Side-chain changes in a minibinder against sulfurtransferase TusE

The starting design is a helical minibinder of 77 residues. It sits against its target, the bacterial sulfurtransferase TusE, using its second and third helices and the loop between them.

Target sequence: MKKVLANKEIDVNEEGYLLDFTQWNKEVGNSLAEECDIVLTPRHWEFIEYIHDKYNKEEPLSIRGIKKSGEFDVKEFYALFPGGPLKKATLIAGIPKPKSCI

Starting design: SEEKEEALEALREALEAVGVGREDVEEIVEDARDIPEDQLTARNLIQVFREYRRKRGIPRRKLRRLARLLRRRPRFQ

On the binder's second helix, Glu27 and Asp31 form salt bridges with target Arg64, while Asp34 pairs with target Lys67. Binder Ile35, Pro36, Gln39 and Asn44 gather around target Tyr78. The third helix spans the target's Ser62 to Arg64 segment and its tail, Lys99 to Ile102.

All structures and binding effects here are computed estimates that still need testing by experiment. Each round makes a change to the parent sequence, meaning the best design so far.

Might the I46L variant be expected to bind the target more poorly?

Prediction: No, it should bind better. Binder Ile46, on the third helix, has no lasting contact with the target, whereas Leu46 just grazes target Ile102. Binder Lys55 also loses its close approach to the like-charged target Arg64. Leucine generally suits a helix better than isoleucine, which may add to these small effects. I46L joins the parent sequence.

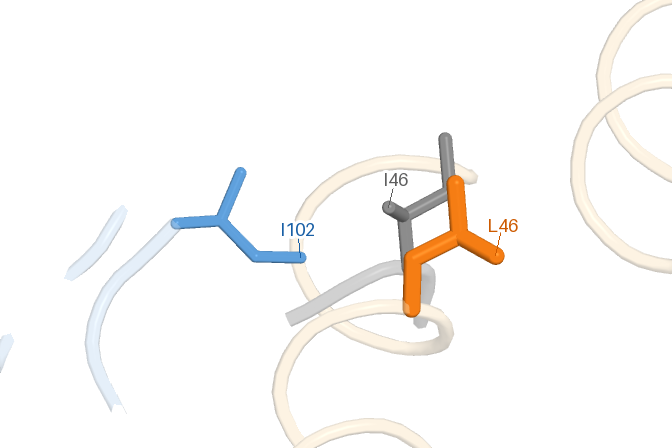
I46L is shown beside target Ile102, with the old side chain gray, the new one orange and the target's residues blue. Dashes in these pictures mark polar contacts in a single prediction; the description keeps to bonds found in a majority of the models.

Does D34L confer improved recognition of the target?

Prediction: No, modelled recognition worsens sharply. Binder Asp34, on the second helix, pairs with target Lys67 and rests against target Val74. With leucine there, the binder cannot be placed reliably. The lost charge pairing is a plausible cause in this parent sequence, which stays as it is.

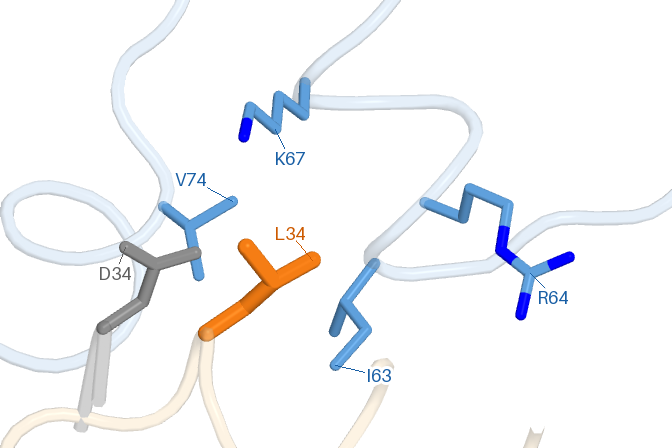
D34L is shown with target Ile63, Arg64, Lys67 and Val74.

Would you expect Q47D to loosen this binder's hold on the target?

Prediction: Yes, the predicted hold loosens greatly. Binder Gln47, on the third helix, hydrogen-bonds to the backbone of target Ser100 and Ile102 and lies against target Cys101 and Ile102. The variant has no dependable binding position. Aspartate is shorter and cannot donate hydrogen bonds as an amide does, so it probably fails to secure the tail. Gln47 stays.

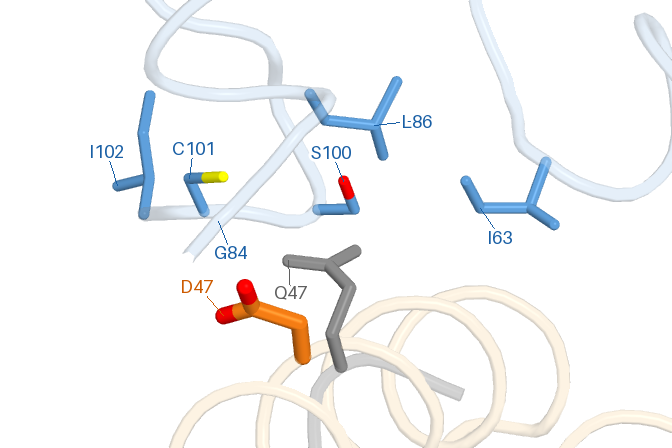
Q47D is shown with target Leu86, Ser100, Cys101 and Ile102.

How does Q47E compare with the parent sequence?

Prediction: It probably underperforms by a wide margin. Binder Glu47 gives up the target's tail and touches target Leu86 instead. Binder Arg50 gains contact with target Cys101 but loses its hydrogen bonds to the backbone of target Lys99 and Ser100. Glutamate has glutamine's reach, which suggests that the neutral amide itself matters. The change is dropped.

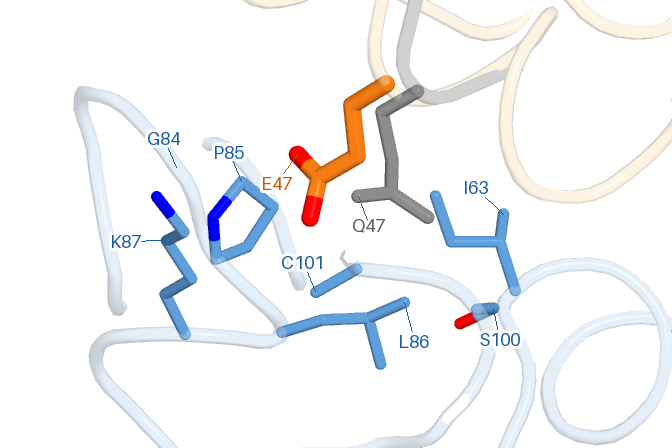
Q47E is shown with target Leu86, Lys87, Ser100 and Cys101.

Might Q47L be expected to weaken binding?

Prediction: Yes, much poorer binding is expected. Leucine is uncharged, but its side chain cannot reproduce the hydrogen bonds from binder Gln47 to the target's tail, and no convincing complex emerges. Avoiding a negative charge is apparently not enough, and glutamine is retained.

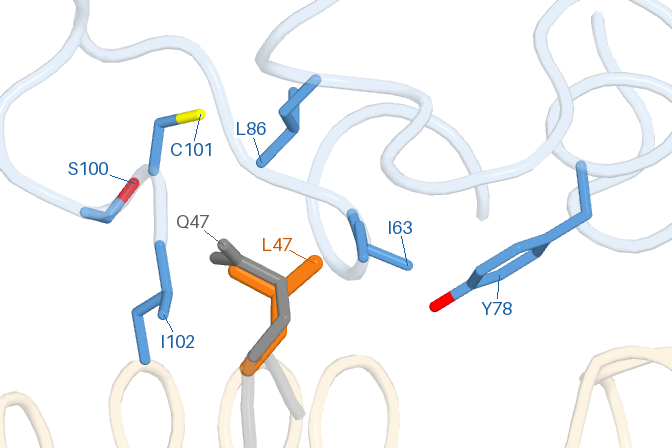
Q47L is shown with target Ile63, Leu86, Ser100 and Ile102.

Does E51F improve recognition of TusE?

Prediction: No, computed recognition is far worse. Binder Glu51, on the third helix, nestles against target Ser62 and Ile63 and hydrogen-bonds to the backbone of target Ile63 and Arg64. A carboxylate suits the exposed backbone NH groups at the start of a helix like this one. A bulky phenyl ring cannot replace those bonds, which may be why the variant's placement is uncertain. Glu51 stays.

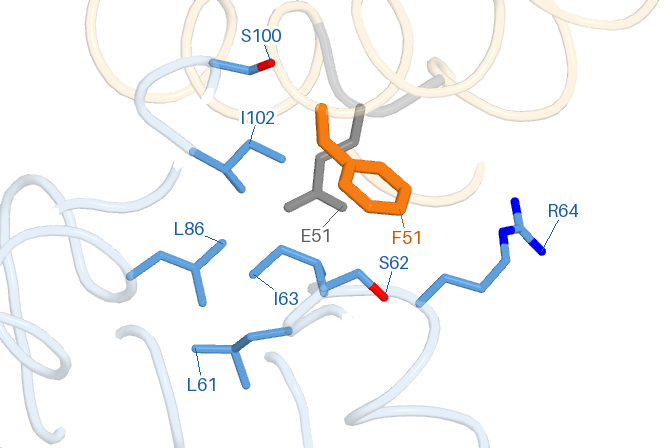
E51F is shown with target Ser62, Ile63 and Arg64.

Would you expect D34R to loosen the binder's hold?

Prediction: Yes, the modelled hold is much looser. Arginine puts a positive charge where binder Asp34 pairs with the positive target Lys67. Repulsion is a reasonable explanation, although the complex is too uncertain to show new contacts. The change is set aside.

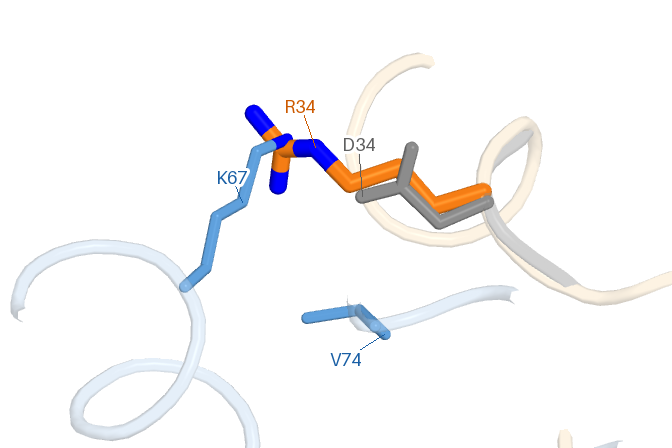
D34R is laid onto the parent's pose, beside target Lys67 and Val74.

How does R50S fare against the parent sequence?

Prediction: It probably outperforms the parent. Binder Arg50, on the third helix, hydrogen-bonds to the backbone of target Lys99 and Ser100 and touches target Ile102. Serine keeps the link to Ser100, while binder Gln47 gains contact with target Leu86 and binder Arg54 with target Ser100. A small polar side chain may let the tail settle more comfortably against the helix. R50S is carried forward.

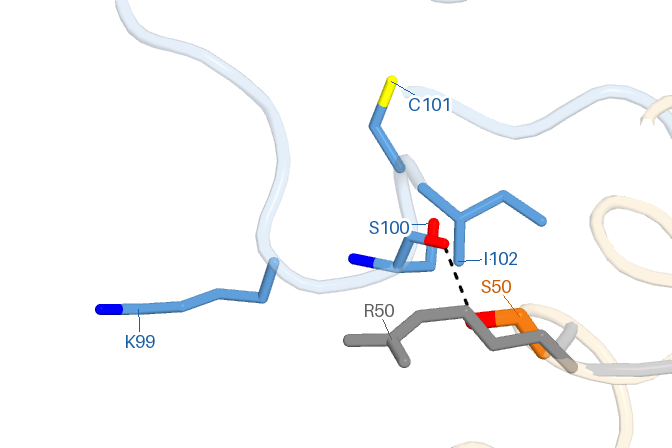
R50S is shown with target Lys99, Ser100, Cys101 and Ile102.

Might the R54E variant bind more poorly?

Prediction: No, binding is expected to be similar. On the binder's third helix, Glu54 lies against target Lys99 and Ser100 just as Arg54 does, adding a salt bridge to the former and a hydrogen bond to the latter's backbone. Binder Gln47, however, loses touch with target Leu86. The contacts do not clearly explain why the added bonds bring no gain. Arg54 remains.

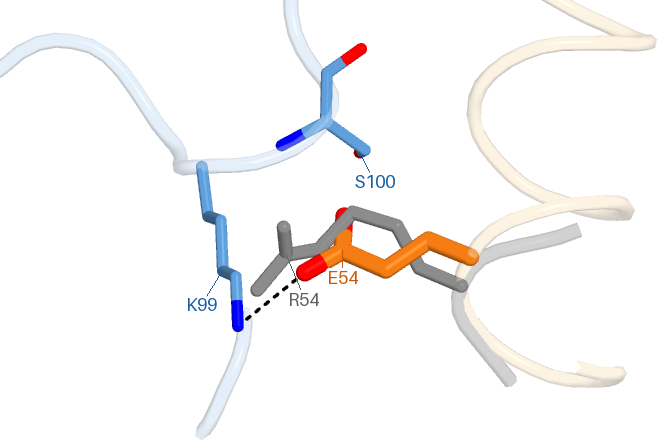
R54E is shown with target Lys99 and Ser100.

Does I35A confer better recognition of the target?

Prediction: No, predicted recognition falls steeply. Ile35, in the binder's loop, leans on the ring of target Tyr78, and with alanine no well-defined binding arrangement appears. A lone methyl group is probably too small to preserve that hydrophobic contact. Ile35 is kept.

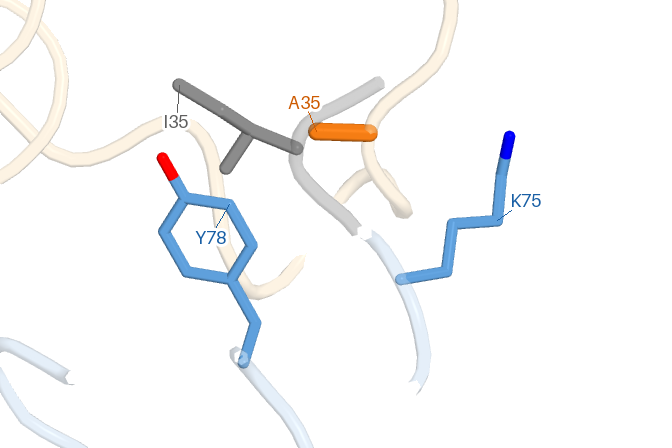
I35A is laid onto the parent's pose, beside target Lys75 and Tyr78.

Would you expect E51K to loosen the hold on TusE?

Prediction: Yes, the computed hold weakens severely. In this parent, binder Glu51 hydrogen-bonds to target Ser62 and the backbone of target Ile63, whereas the lysine variant cannot be positioned with confidence. Lysine, like phenylalanine, cannot accept those bonds, and its charge may also repel target Arg64. The change is discarded.

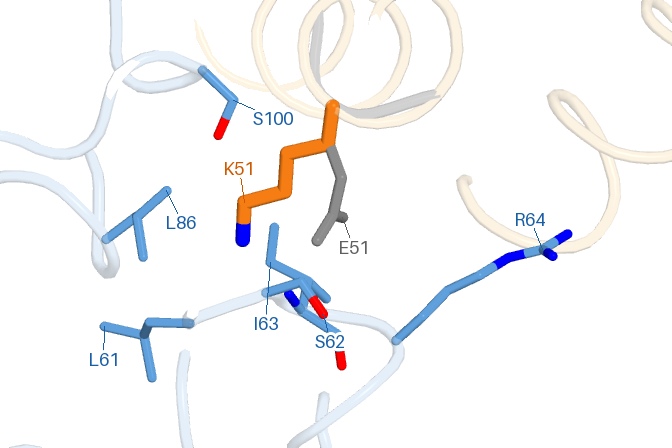
E51K is laid onto the parent's pose, beside target Ser62, Ile63 and Arg64.

How does K55E measure up to the parent sequence?

Prediction: It probably does better. In this parent, Lys55 on the binder's third helix lies near target Arg64 and Lys68, all of them positive. Glu55 forms salt bridges with both, so attraction likely replaces repulsion. Binder Asp31 also gains a bridge to target Lys67, and binder Glu51 now touches target Arg64. Binder Glu27 loses its bridge to target Arg64, and binder Gln47 its contact with target Leu86. K55E enters the parent sequence.

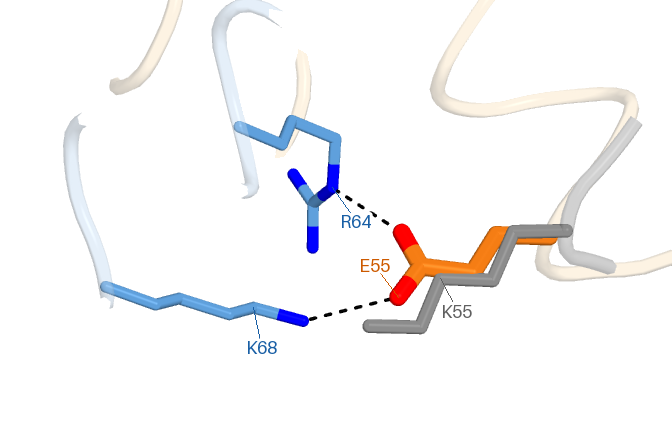
K55E is shown with target Arg64 and Lys68.

Might L11Y be expected to impair binding?

Prediction: No, predicted binding is about the same. Position 11 is on the binder's first helix, where neither leucine nor tyrosine makes sustained contact with the target. Binder Arg56 comes near the like-charged target Arg64, with no evident net cost. The parent keeps Leu11.

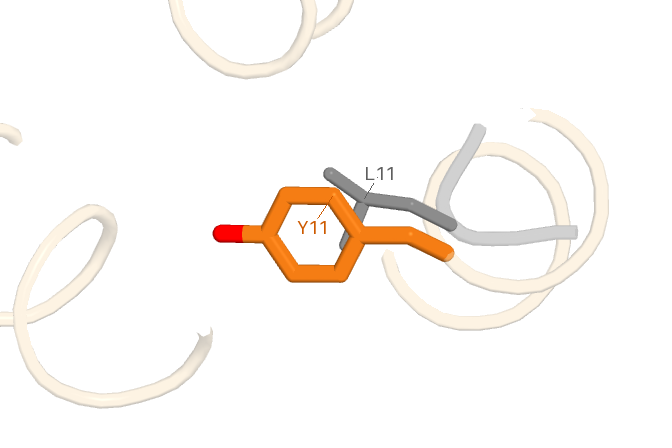
L11Y is shown with no target residue close enough to be drawn.

Does D34F improve recognition of the target?

Prediction: No, modelled recognition worsens. Binder Phe34 spreads across target Lys67, Val74 and Lys75 but gives up aspartate's salt bridge to Lys67. The ring's added contact apparently does not repay that loss, and the change is not kept.

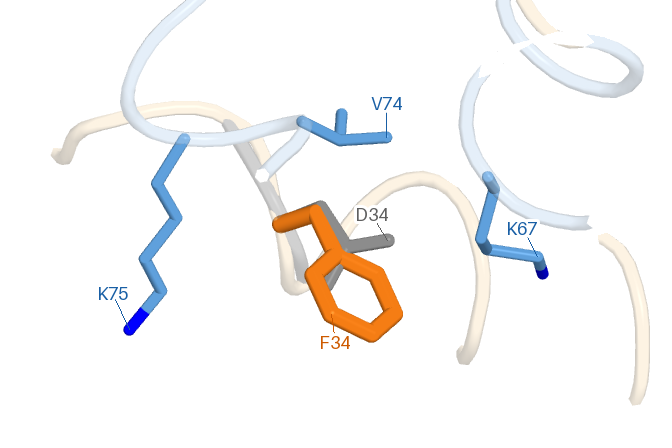
D34F is shown with target Lys67, Val74 and Lys75.

Would you expect D34L to loosen the hold of the present parent sequence?

Prediction: No, the predicted hold is essentially unchanged. Binder Leu34 trades the salt bridge for contact with target Lys67, Val74 and Lys75. These are phenylalanine's partners too, so the contacts do not explain why leucine fares better.

The same change is very costly in the second round, before R50S and K55E. One possibility is that binder Asp31, now also paired with target Lys67, makes the charge at binder position 34 less necessary. With no gain from leucine, Asp34 stays.

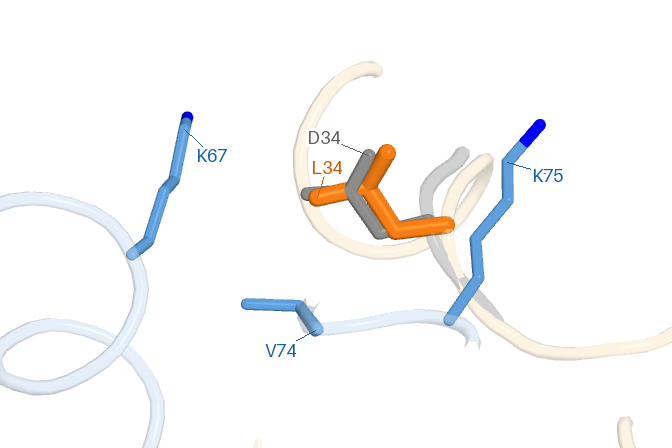
D34L is shown with target Lys67, Val74 and Lys75.

How does Q47F perform relative to the parent sequence?

Prediction: It probably falls short of the parent. Binder Phe47 touches target Ile63, Leu86, Pro98, Ser100 and Cys101, but lacks glutamine's hydrogen bonds to the tail. Among other shifts, binder Glu27 regains its bridge to target Arg64, while binder Arg43 loses its bond to the backbone of target Ile102 and binder Asn44 leaves target Tyr78. Broader nonpolar contact seems an incomplete substitute for the amide, so Gln47 remains.

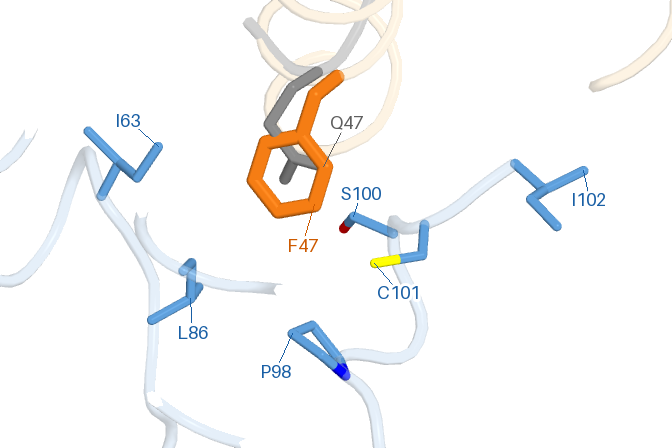
Q47F is shown with target Ile63, Leu86, Pro98, Ser100, Cys101 and Ile102.

Might the V48M variant bind the target more poorly?

Prediction: Yes, poorer binding is expected. Val48, on the binder's third helix, only brushes target Tyr78, and methionine makes no consistent target contact. Binder Arg43 and Ser50 lose their hydrogen bonds to the tail, and binder Arg54 leaves target Lys99, although binder Glu27 pairs with target Arg64 again. The longer side chain may disturb how the helix sits. Val48 is retained.

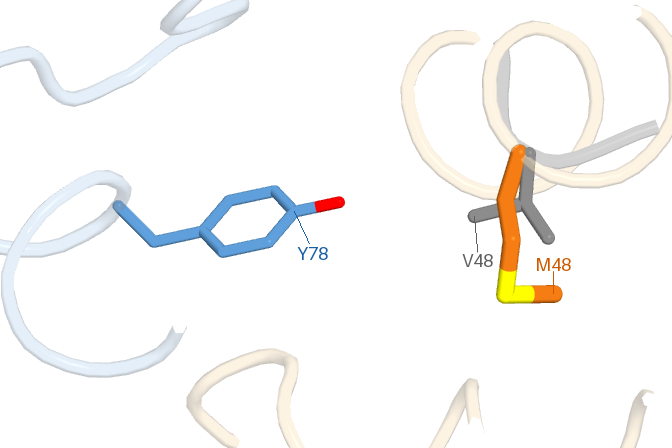
V48M is shown with target Tyr78.

The best design in the series combines I46L, R50S and K55E. It is predicted to bind far better than the starting design, and its interface is modelled with confidence.

Final design: SEEKEEALEALREALEAVGVGREDVEEIVEDARDIPEDQLTARNLLQVFSEYRRERGIPRRKLRRLARLLRRRPRFQ

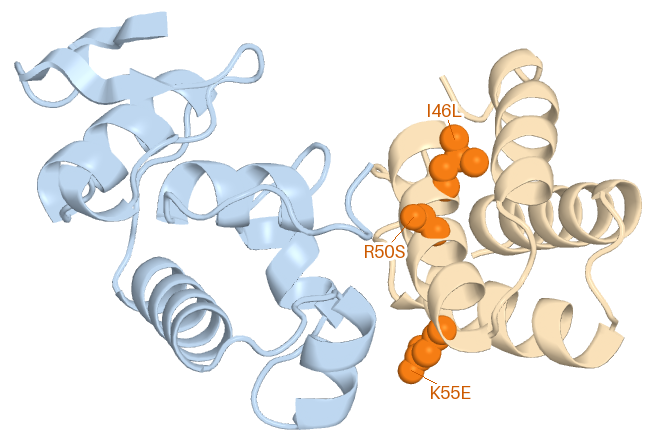
The whole final complex is shown with the target pale blue, the binder pale orange and the side chains that differ from the start as orange spheres.

What does this target want from a binder?

Opposite target Arg64, Lys67 and Lys68, the predictions favor acidic side chains at binder positions 31, 34 and 55. Leucine is tolerated at position 34 only in the later parent, while arginine and phenylalanine are disfavored where tried. Binder Glu51 supplies a hydrogen-bond acceptor for the backbone at target Ile63 and Arg64. Around target Tyr78, the predictions favor the hydrophobic bulk of binder Ile35, with valine preferred to methionine at binder position 48.

Along the target's tail, they favor the neutral amide of binder Gln47, supported by Leu46 and a small, polar Ser50, while binder position 54 accepts arginine or glutamate. The main things to avoid are positive charges facing the target's Arg64 to Lys68 patch, trimming binder Ile35, and giving up the hydrogen bonds that binder Gln47 and Glu51 make to the target's backbone.